The target was a DUF5666 domain-containing protein from an unclassified Anaeromyxobacter.

Target sequence: MKRTRTLTLLATLLTAPAAAAHEQGGRAMGVVESVTAQQLVVKTADGHSVAFTVTPETRFFRGEKPARREDVQVGQRAVIRGTHVGERLRADTVKLGAEKAPR

Starting nanobody, numbered sequentially along the chain: QVQLVESGGGSVQAGGSLRLSCAASGSIFSLAYMGWYRQAPGKQRELVAAIVLGVFISYADFVKGRFTISRDNAKNTVYLQMNSLKPEDTAVYYCKAKKGYLPLGESSEPYWGQGTQVTVSS

Here is the predicted structure of the unmutated complex.
Amino acid sequence: MKRTRTLTLLATLLTAPAAAAHEQGGRAMGVVESVTAQQLVVKTADGHSVAFTVTPETRFFRGEKPARREDVQVGQRAVIRGTHVGERLRADTVKLGAEKAPR
Amino acid sequence: QVQLVESGGGSVQAGGSLRLSCAASGSIFSLAYMGWYRQAPGKQRELVAAIVLGVFISYADFVKGRFTISRDNAKNTVYLQMNSLKPEDTAVYYCKAKKGYLPLGESSEPYWGQGTQVTVSS
């Protein structure tokens, strides 16, 4: 007796759970309003001023090259990847634009 | 001036679900911060969940994955999906909003809704 093997393709639907995480990371884009050793404030296109905590682990880039916090200038465009930790937004990476936003 | 109107409260049995909504009106500006707080009788008002810039989300520890905050930016509306409700979740739930988010310093004054009652029975 020949046994016919039926290959059943089980399509596994990988559904992420509803966004119910304690902390969620994300990205924001804005123009640098201020920068200190502890804080980076950006103004978003919507006009929101948003503060991010800077830590020793915060990494800075300009284009593909590593940069330093001291390279950040008020008026530069920045993309910040961050995490909401307790009552604060922590900056994980800061990617600087090539030039200041036009006025 | 911003007005916040909560809705979706009510009574359910333990293990049930409710979805709260908070619609912001009276402002042409989007709101950087929106969140939910709750206050049970005899207790202080406490944070439940917050969403900043529509992308940065935080929950209180007691939520333990049971609640989900979300936001519809086009409607300037924030939602709280509440699942696996417990009698301990019984409270008045308040919507909070702020124009900016400057945790280390003073930002815009917060706006508060009038609250919606959630009652969870055994």
């Amino acid at each position: 007796m020949k046994r016919t093997r039926t290959l059943t393709l089980l399509a596994t639907l990988l559904t992420a759970p509803a966004a119910a995480a304690h902390e969620q990371g994300g990205r924001a884009m804005g123009v640098v309003e201020s920068v200190t050793a502890q804080q980076l404030v950006v103004k978003t296109a919507d006009g929101h001023s948003v503060a991010f905590t800077v830590t020793p682990e915060t990494r800075f880039f300009r284009g593909e090259k590593p940069a330093r916090r001291e390279d950040v200038q008020v008026g530069q465009r920045a993309v910040i990847r961050g995490t909401h930790v307790g009552e604060r937004l922590r900056a994980d990476t800061v990617k600087l634009g090539a030039e200041k936003a036009p006025r | 001036q911003v007005q916040l109107v909560e809705s979706g409260g009510g009574s359910v049995q333990a293990g049930g679900s409710l979805r709260l909504s908070c619609a912001a009106s009276g402002s042409i500006f989007s709101l950087a911060y929106m969140g939910w707080y709750r206050q049970a009788p005899g207790k202080q008002r406490e944070l439940v969940a917050a969403i900043v810039l529509g992308v940065f989300i935080s929950y209180a520890d007691f939520v333990k994955g049971r609640f989900t905050i979300s936001r519809d930016n086009a409607k300037n509306t924030v939602y709280l999906q509440m699942n696996s409700l417990k009698p301990e979740d019984t409270a008045v739930y308040y919507c909070k909003a702020k124009k900016g988010y400057l945790p280390l310093g003073e930002s815009s004054e917060p706006y508060w809704g009038q609250g919606t009652q959630v009652t969870v029975s055994s």

Every structure and effect described here came from computational prediction, and none was measured.

## Candidate 1: Val52Phe

Engineered into the starting nanobody, the first baseline, Val52Phe was predicted to loosen binding. In the binder's CDR2 loop, Val52 had rested against the target's His84 and Leu89. The phenylalanine variant could not be placed reliably on the target, perhaps because its ring needed more room than the site offered.

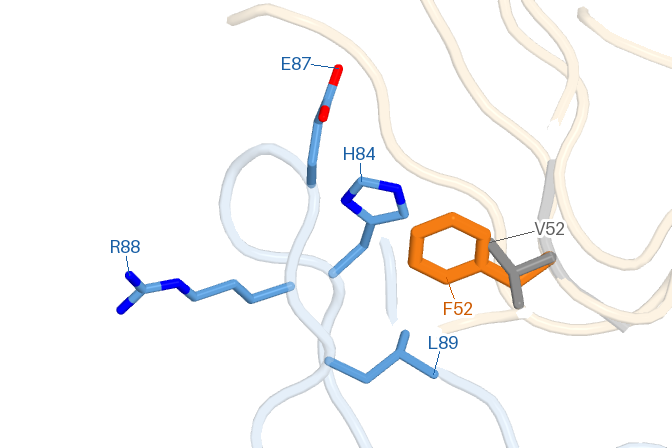
Val52Phe near target His84, Glu87, Arg88 and Leu89, with the old side chain in gray, the new one in orange and target residues in blue. In every panel, a dashed line is a polar contact in that particular model; the discussion ignores those that don't recur across predictions.

## Candidate 2: Ile57Pro

Ile57Pro seemed to enhance predicted affinity, and it joined the baseline. Proline lacks a backbone NH, and this CDR2 position gave up its main-chain hydrogen bond with target Gln24, now only grazing target His84. However, binder Phe56 gained a backbone hydrogen bond to that histidine, and binder Pro103 settled against target Ala51. The rigid ring may have held the loop in a more suitable shape.

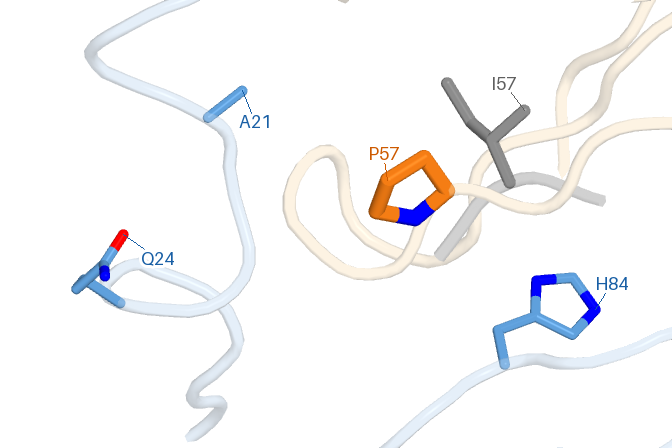
Ile57Pro with target Ala21, Gln24 and His84.

## Candidate 3: Leu53Trp

If tested, Leu53Trp was expected to come out far behind the baseline. Leu53, in CDR2, had lain against target Thr44 and Val50, whose methyl groups suit an aliphatic partner. Tryptophan left the binding arrangement uncertain, suggesting that its broad, flat ring was a poor match for that surface.

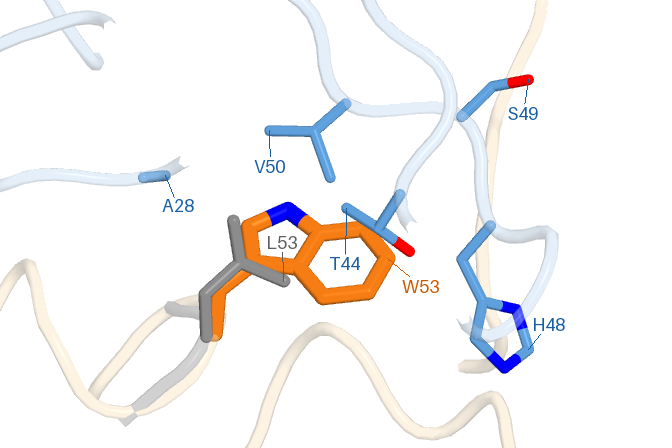
Leu53Trp laid onto the earlier design's pose, beside target Ala28, Thr44, His48, Ser49 and Val50.

## Candidate 4: Gly100Asp

Built into the baseline, Gly100Asp tightened modelled binding and was carried forward alongside Ile57Pro. The CDR3 glycine had hardly reached target Ser49, whereas aspartate leaned on it and hydrogen-bonded to its backbone. That new polar anchor apparently outweighed the loss of a backbone hydrogen bond from binder Ser30 to target His48.

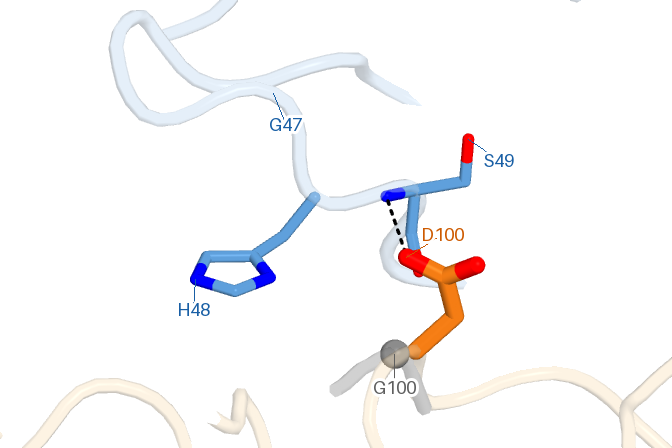
Gly100Asp beside target Gly47, His48 and Ser49.

## Candidate 5: Val55Leu

Val55Leu appeared to diminish computed affinity. Valine at this CDR2 position had skimmed target Gly26 and Arg27, while the longer leucine sat against target Ala28. Closer nonpolar contact often helps, so the contacts did not explain the decline.

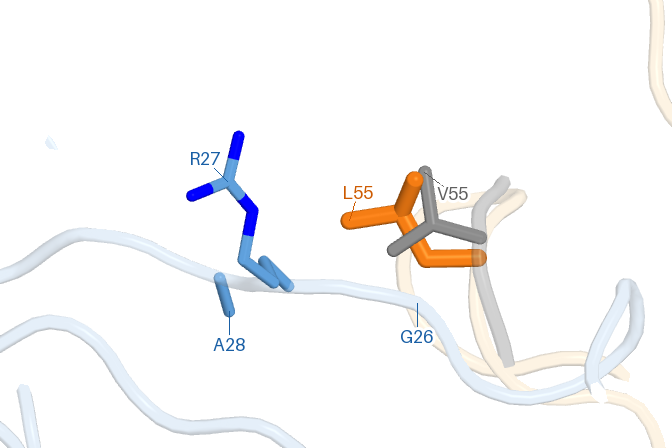
Val55Leu near target Gly26, Arg27 and Ala28.

## Candidate 6: Val52Ala

The prediction put Val52Ala far behind the baseline. Like valine, alanine met target Leu89. Elsewhere, binder Phe56 and Tyr101 gained packing against target His84, and binder Lys96 formed a salt bridge with target Glu87. Those additions did not rescue the candidate, possibly because a lone methyl group filled the space beside Leu89 less snugly than valine had.

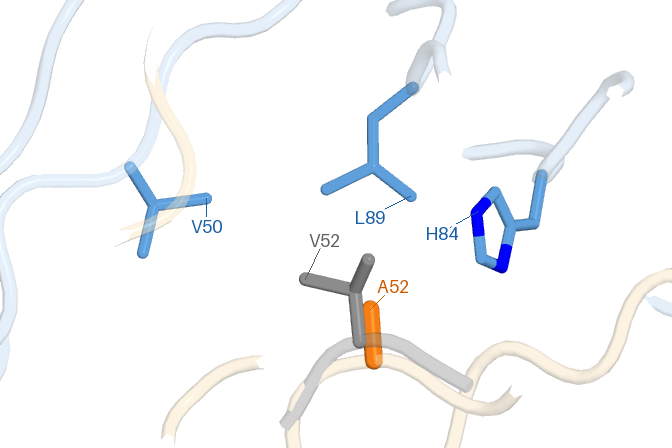
Val52Ala with target Val50, His84 and Leu89.

## Candidate 7: Phe56Tyr

Introducing Phe56Tyr into the baseline was predicted to weaken binding. Either ring at this CDR2 position nestled among target Gly26, Arg27, Ala28, Phe52, Gly82 and Leu89, and the backbone bond to target His84 survived. Tyrosine added hydrogen bonds to the target backbone at Ala28 and Ile80. Burying a hydroxyl means stripping away its water, and in this largely nonpolar pocket the new bonds may not have repaid that cost.

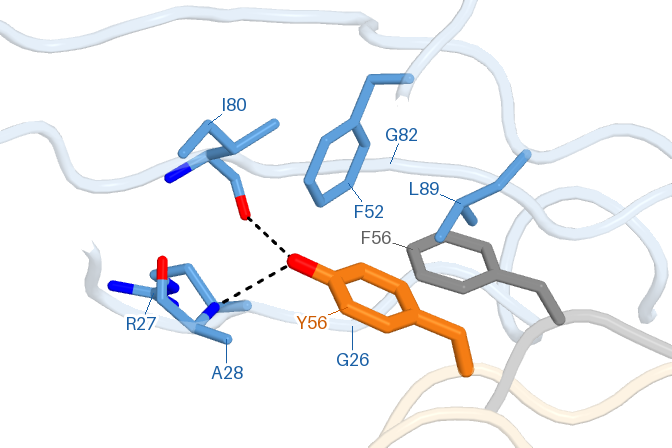
Phe56Tyr among target Gly26, Arg27, Ala28, Phe52, Ile80, Gly82 and Leu89.

## Candidate 8: Ser58Thr

Ser58Thr seemed to leave predicted affinity about intact, and the baseline kept its serine. That CDR2 residue had rested on target His84 and hydrogen-bonded to the target backbone at His84 and Gly86. Threonine, which also carries a hydroxyl, preserved the His84 interactions and dropped the Gly86 bond at little apparent cost.

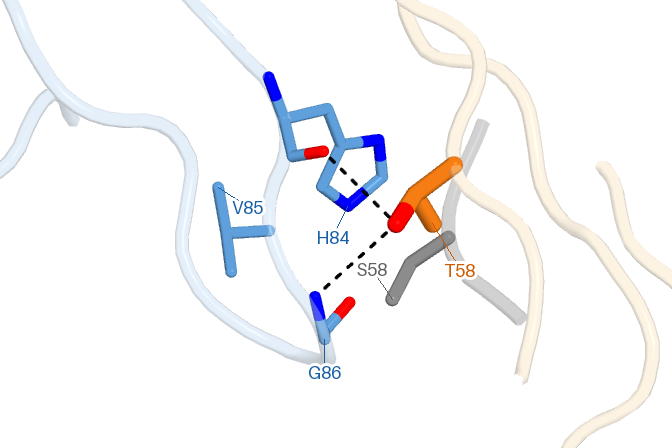
Ser58Thr alongside target His84, Val85 and Gly86.

## Candidate 9: Leu53Gly

In a test, Leu53Gly would be expected to trail the baseline by a wide margin. It removed the side chain that had covered target Thr44 and Val50, and no dependable arrangement of the complex emerged. Lost hydrophobic contact and a floppier CDR2 were both plausible causes.

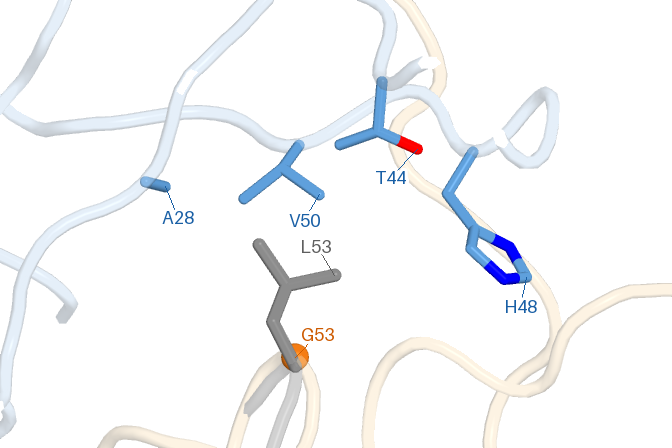
Leu53Gly laid onto the earlier design's pose, with target Ala28, Thr44, His48 and Val50.

## Candidate 10: Leu53Ile

Placed in the baseline, Leu53Ile sharply loosened modelled binding. The side chain left target Thr44 and Val50 for the more polar Asp46 and His48, and the nanobody shifted. Binder Val52 moved from target Leu89 to Val50, binder Val55 picked up Leu89, and binder Phe56 traded target Ala28 for Gly25. Binder Ser30 also lost its hydrogen bond to target His48.

Isoleucine matches leucine in size but branches closer to the backbone. Together with the tryptophan and glycine results, this suggested that the site depended on leucine's particular shape.

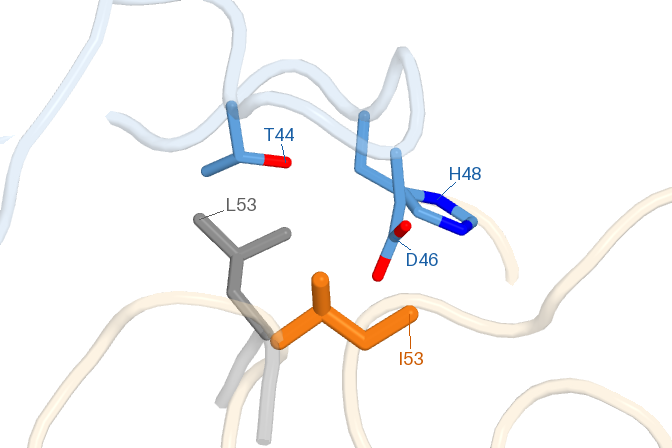
Leu53Ile near target Thr44, Asp46 and His48, with the old binder laid onto the new pose.

## Candidate 11: Tyr101Ser

Tyr101Ser appeared to reduce predicted affinity. This CDR3 position kept its main-chain hydrogen bonds with target Ser49 and Ala51, as well as its contact with target Val50. Serine, though, lost tyrosine's packing against target Leu89 and its hydrogen bonds to target His84 and the Glu87 backbone. It was probably too short to bridge those parts of the site.

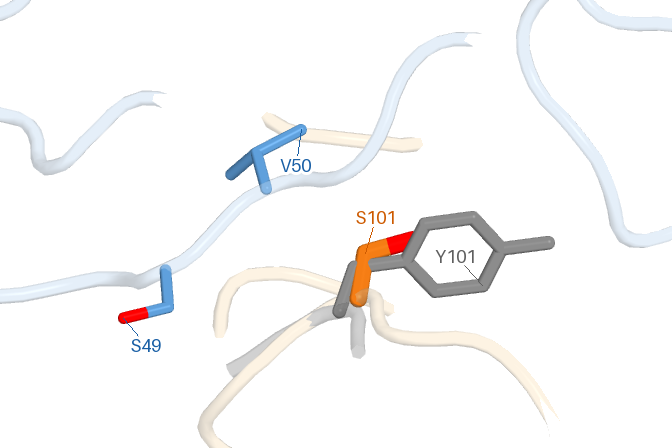
Tyr101Ser beside target Ser49 and Val50, with the old binder laid onto the new pose.

## Candidate 12: Leu31Ile

If tested, Leu31Ile was expected to fall behind the baseline. Both side chains made only glancing contact with target His48 from CDR1, so the contacts offered no clear reason for the difference.

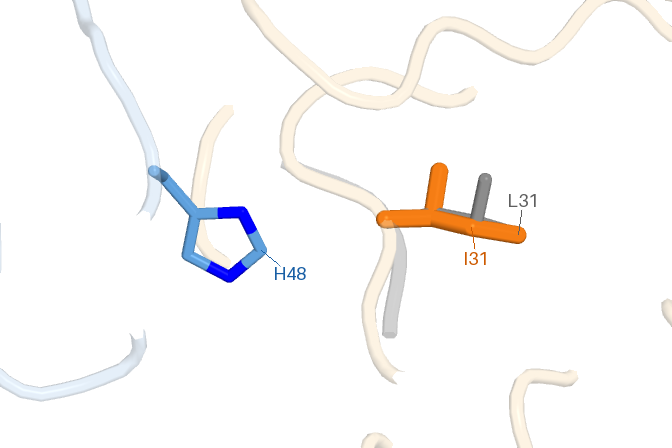
Leu31Ile next to target His48.

## Candidate 13: Ser30Thr

Engineered into the baseline, Ser30Thr roughly preserved computed binding and was not carried forward. Serine and threonine each hydrogen-bonded to target His48. This CDR1 position seemed to have room for an extra methyl group but gained nothing from it.

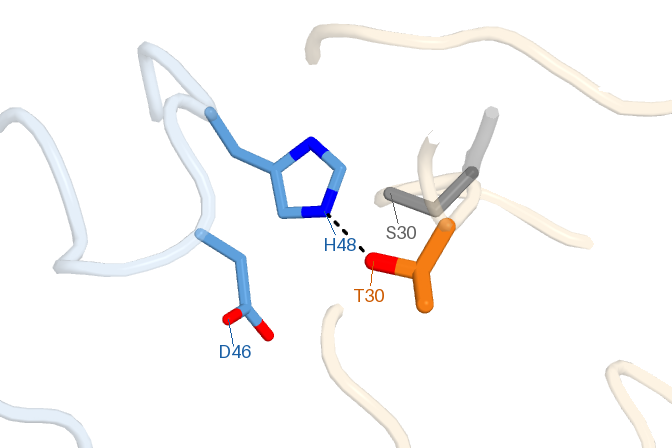
Ser30Thr with target Asp46 and His48.

## Candidate 14: Tyr101Trp

Tyr101Trp seemed to lower modelled affinity. Tryptophan retained the backbone pairing with target Ser49 and Ala51 and lay against target Val50, Glu87 and Leu89. Like serine, however, it lacked the hydrogen bonds to His84 and the Glu87 backbone. Aromatic bulk alone was apparently not enough, which pointed to a role for tyrosine's hydroxyl.

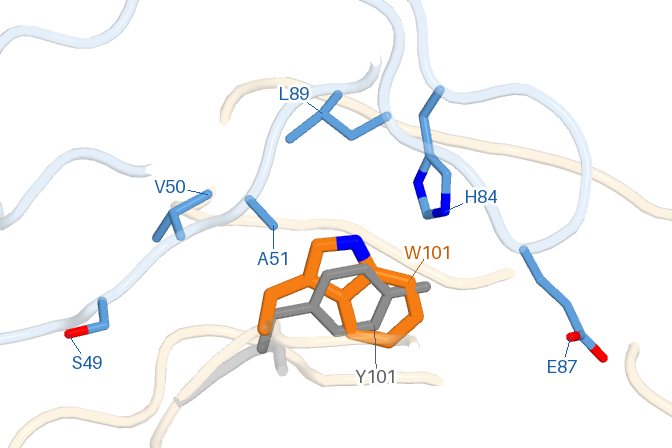
Tyr101Trp among target Ser49, Val50, Ala51, His84, Glu87 and Leu89, with the old binder laid onto the new pose.

## Candidate 15: Pro103Tyr

Pro103Tyr was predicted to finish far behind the baseline. In that baseline the CDR3 proline only brushed target Ala51. Tyrosine pressed against target Ala51 and Arg88 and hydrogen-bonded to target Thr53, but binder Ser58 lost its bond to the backbone of target His84. Proline may have mattered more for shaping the loop than for touching the target.

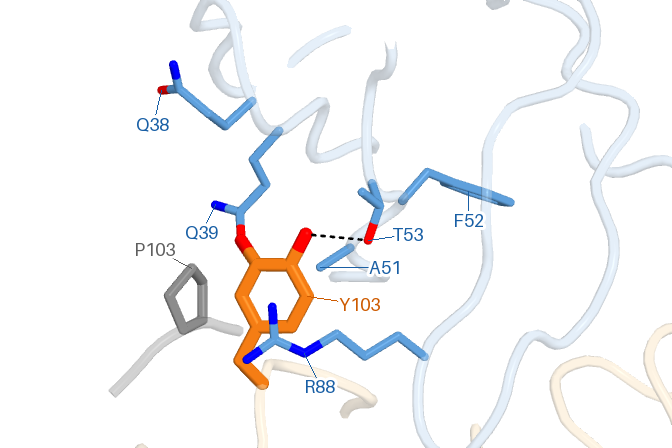
Pro103Tyr near target Gln38, Gln39, Ala51, Phe52, Thr53 and Arg88.

## Candidate 16: Asp100Glu

Added to the baseline, Asp100Glu loosened predicted binding. Glutamate kept the negative charge and still lay against target Ser49, but the hydrogen bond to that residue's backbone disappeared. Its extra methylene probably carried the carboxylate out of position. Glycine had also lacked this bond and fared worse than aspartate.

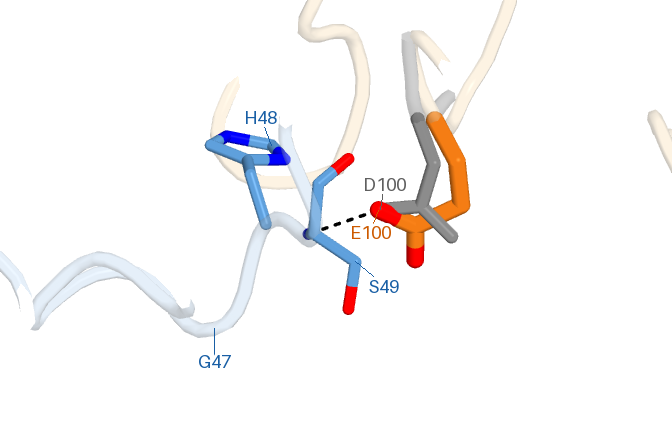
Asp100Glu beside target Gly47, His48 and Ser49.

## Candidate 17: Ala32Thr

Ala32Thr appeared to diminish computed affinity greatly. The CDR1 alanine had tucked against target His48, and threonine replaced that packing with a hydrogen bond. A larger, more polar side chain may have disturbed a close fit against the histidine ring, although the contacts alone did not account for so large a drop.

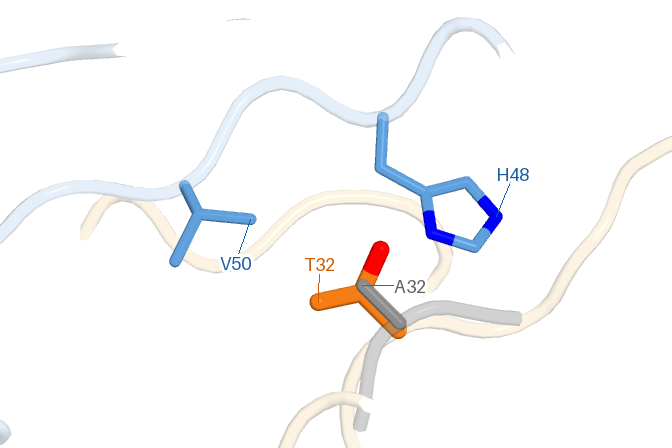
Ala32Thr with target His48 and Val50.

## Candidate 18: Val52Leu

Put to a test, Val52Leu would be expected to land far behind the baseline. Valine had fitted against target Leu89, whereas the leucine variant had no trustworthy placement. With alanine, leucine and phenylalanine all faring worse, this position seemed to call for valine's intermediate size and compact branching.

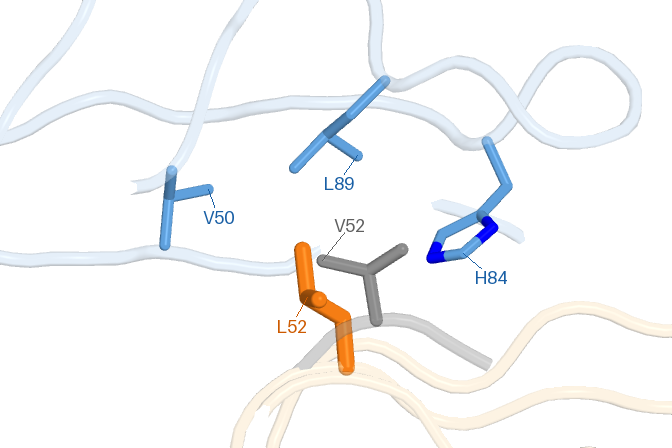
Val52Leu near target Val50, His84 and Leu89.

## Candidate 19: Ala50Arg

Built into the baseline, Ala50Arg was predicted to weaken binding severely. The CDR2 alanine had scarcely met target His84. Arginine lay along that histidine, hydrogen-bonded to the backbone of target Gly86 and formed a salt bridge with target Glu87, while binder Leu104 gained contact with target Arg88. But binder Ser58 lost its bonds to the His84 and Gly86 backbone, suggesting that the long side chain displaced interactions worth more than it supplied.

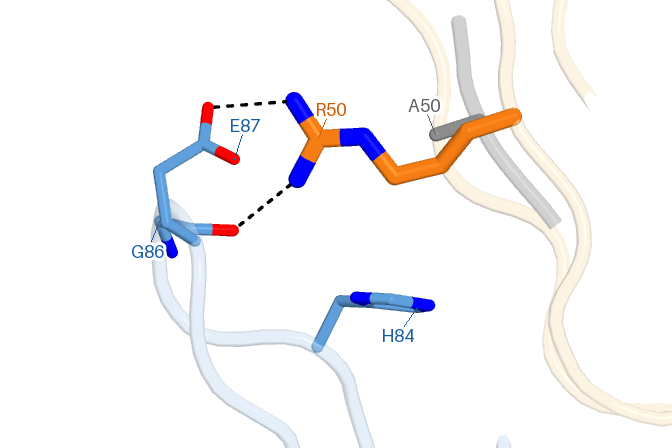
Ala50Arg beside target His84, Gly86 and Glu87.

## The resulting design and what the target favored

The best design carried Ile57Pro and Gly100Asp. It was predicted to bind far better than the starting nanobody, with a confidently modelled interface.

Final sequence: QVQLVESGGGSVQAGGSLRLSCAASGSIFSLAYMGWYRQAPGKQRELVAAIVLGVFPSYADFVKGRFTISRDNAKNTVYLQMNSLKPEDTAVYYCKAKKDYLPLGESSEPYWGQGTQVTVSS

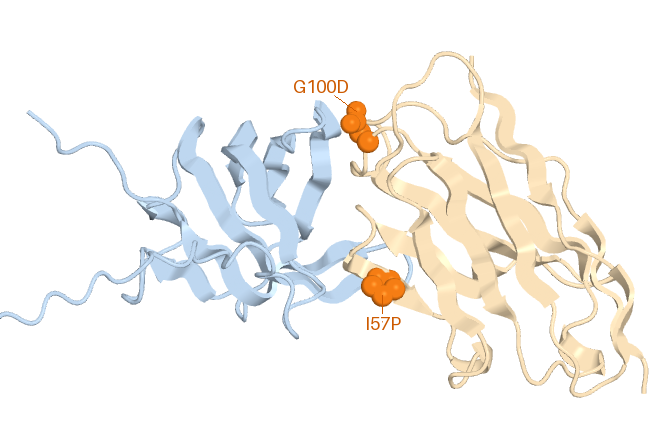
The whole final complex, with the target in pale blue, the binder in pale orange and the Ile57Pro and Gly100Asp side chains as orange spheres.

In the binder's CDR2, the predictions favored precisely shaped hydrophobic residues: Val52 against target Leu89, Leu53 against target Thr44 and Val50, and Phe56 in the pocket around target Ala28 and Phe52. They also preferred proline to isoleucine at binder position 57. In CDR3, they favored a short aspartate at 100 to meet the backbone of target Ser49, and tyrosine at 101, pairing its backbone with target Ser49 and Ala51 while reaching across to target His84 and Glu87.

Around that core, either serine or threonine suited binder positions 30 and 58, which hydrogen-bonded to target His48 and the target's His84 backbone, respectively. Small alanines were preferred at binder positions 32 and 50, and binder Leu31, Val55 and Pro103 outperformed their replacements despite making little contact. Binder Tyr37, Leu47, Lys99 and Leu102 also met the target but were never varied.

The predictions argued against resizing or rebranching the hydrophobic anchors, adding a hydroxyl to binder Phe56, or introducing bulky residues that disturbed binder Ser58. Several candidates gained hydrogen bonds or salt bridges and still lost predicted affinity, so this target appeared to reward a close fit more than extra contacts.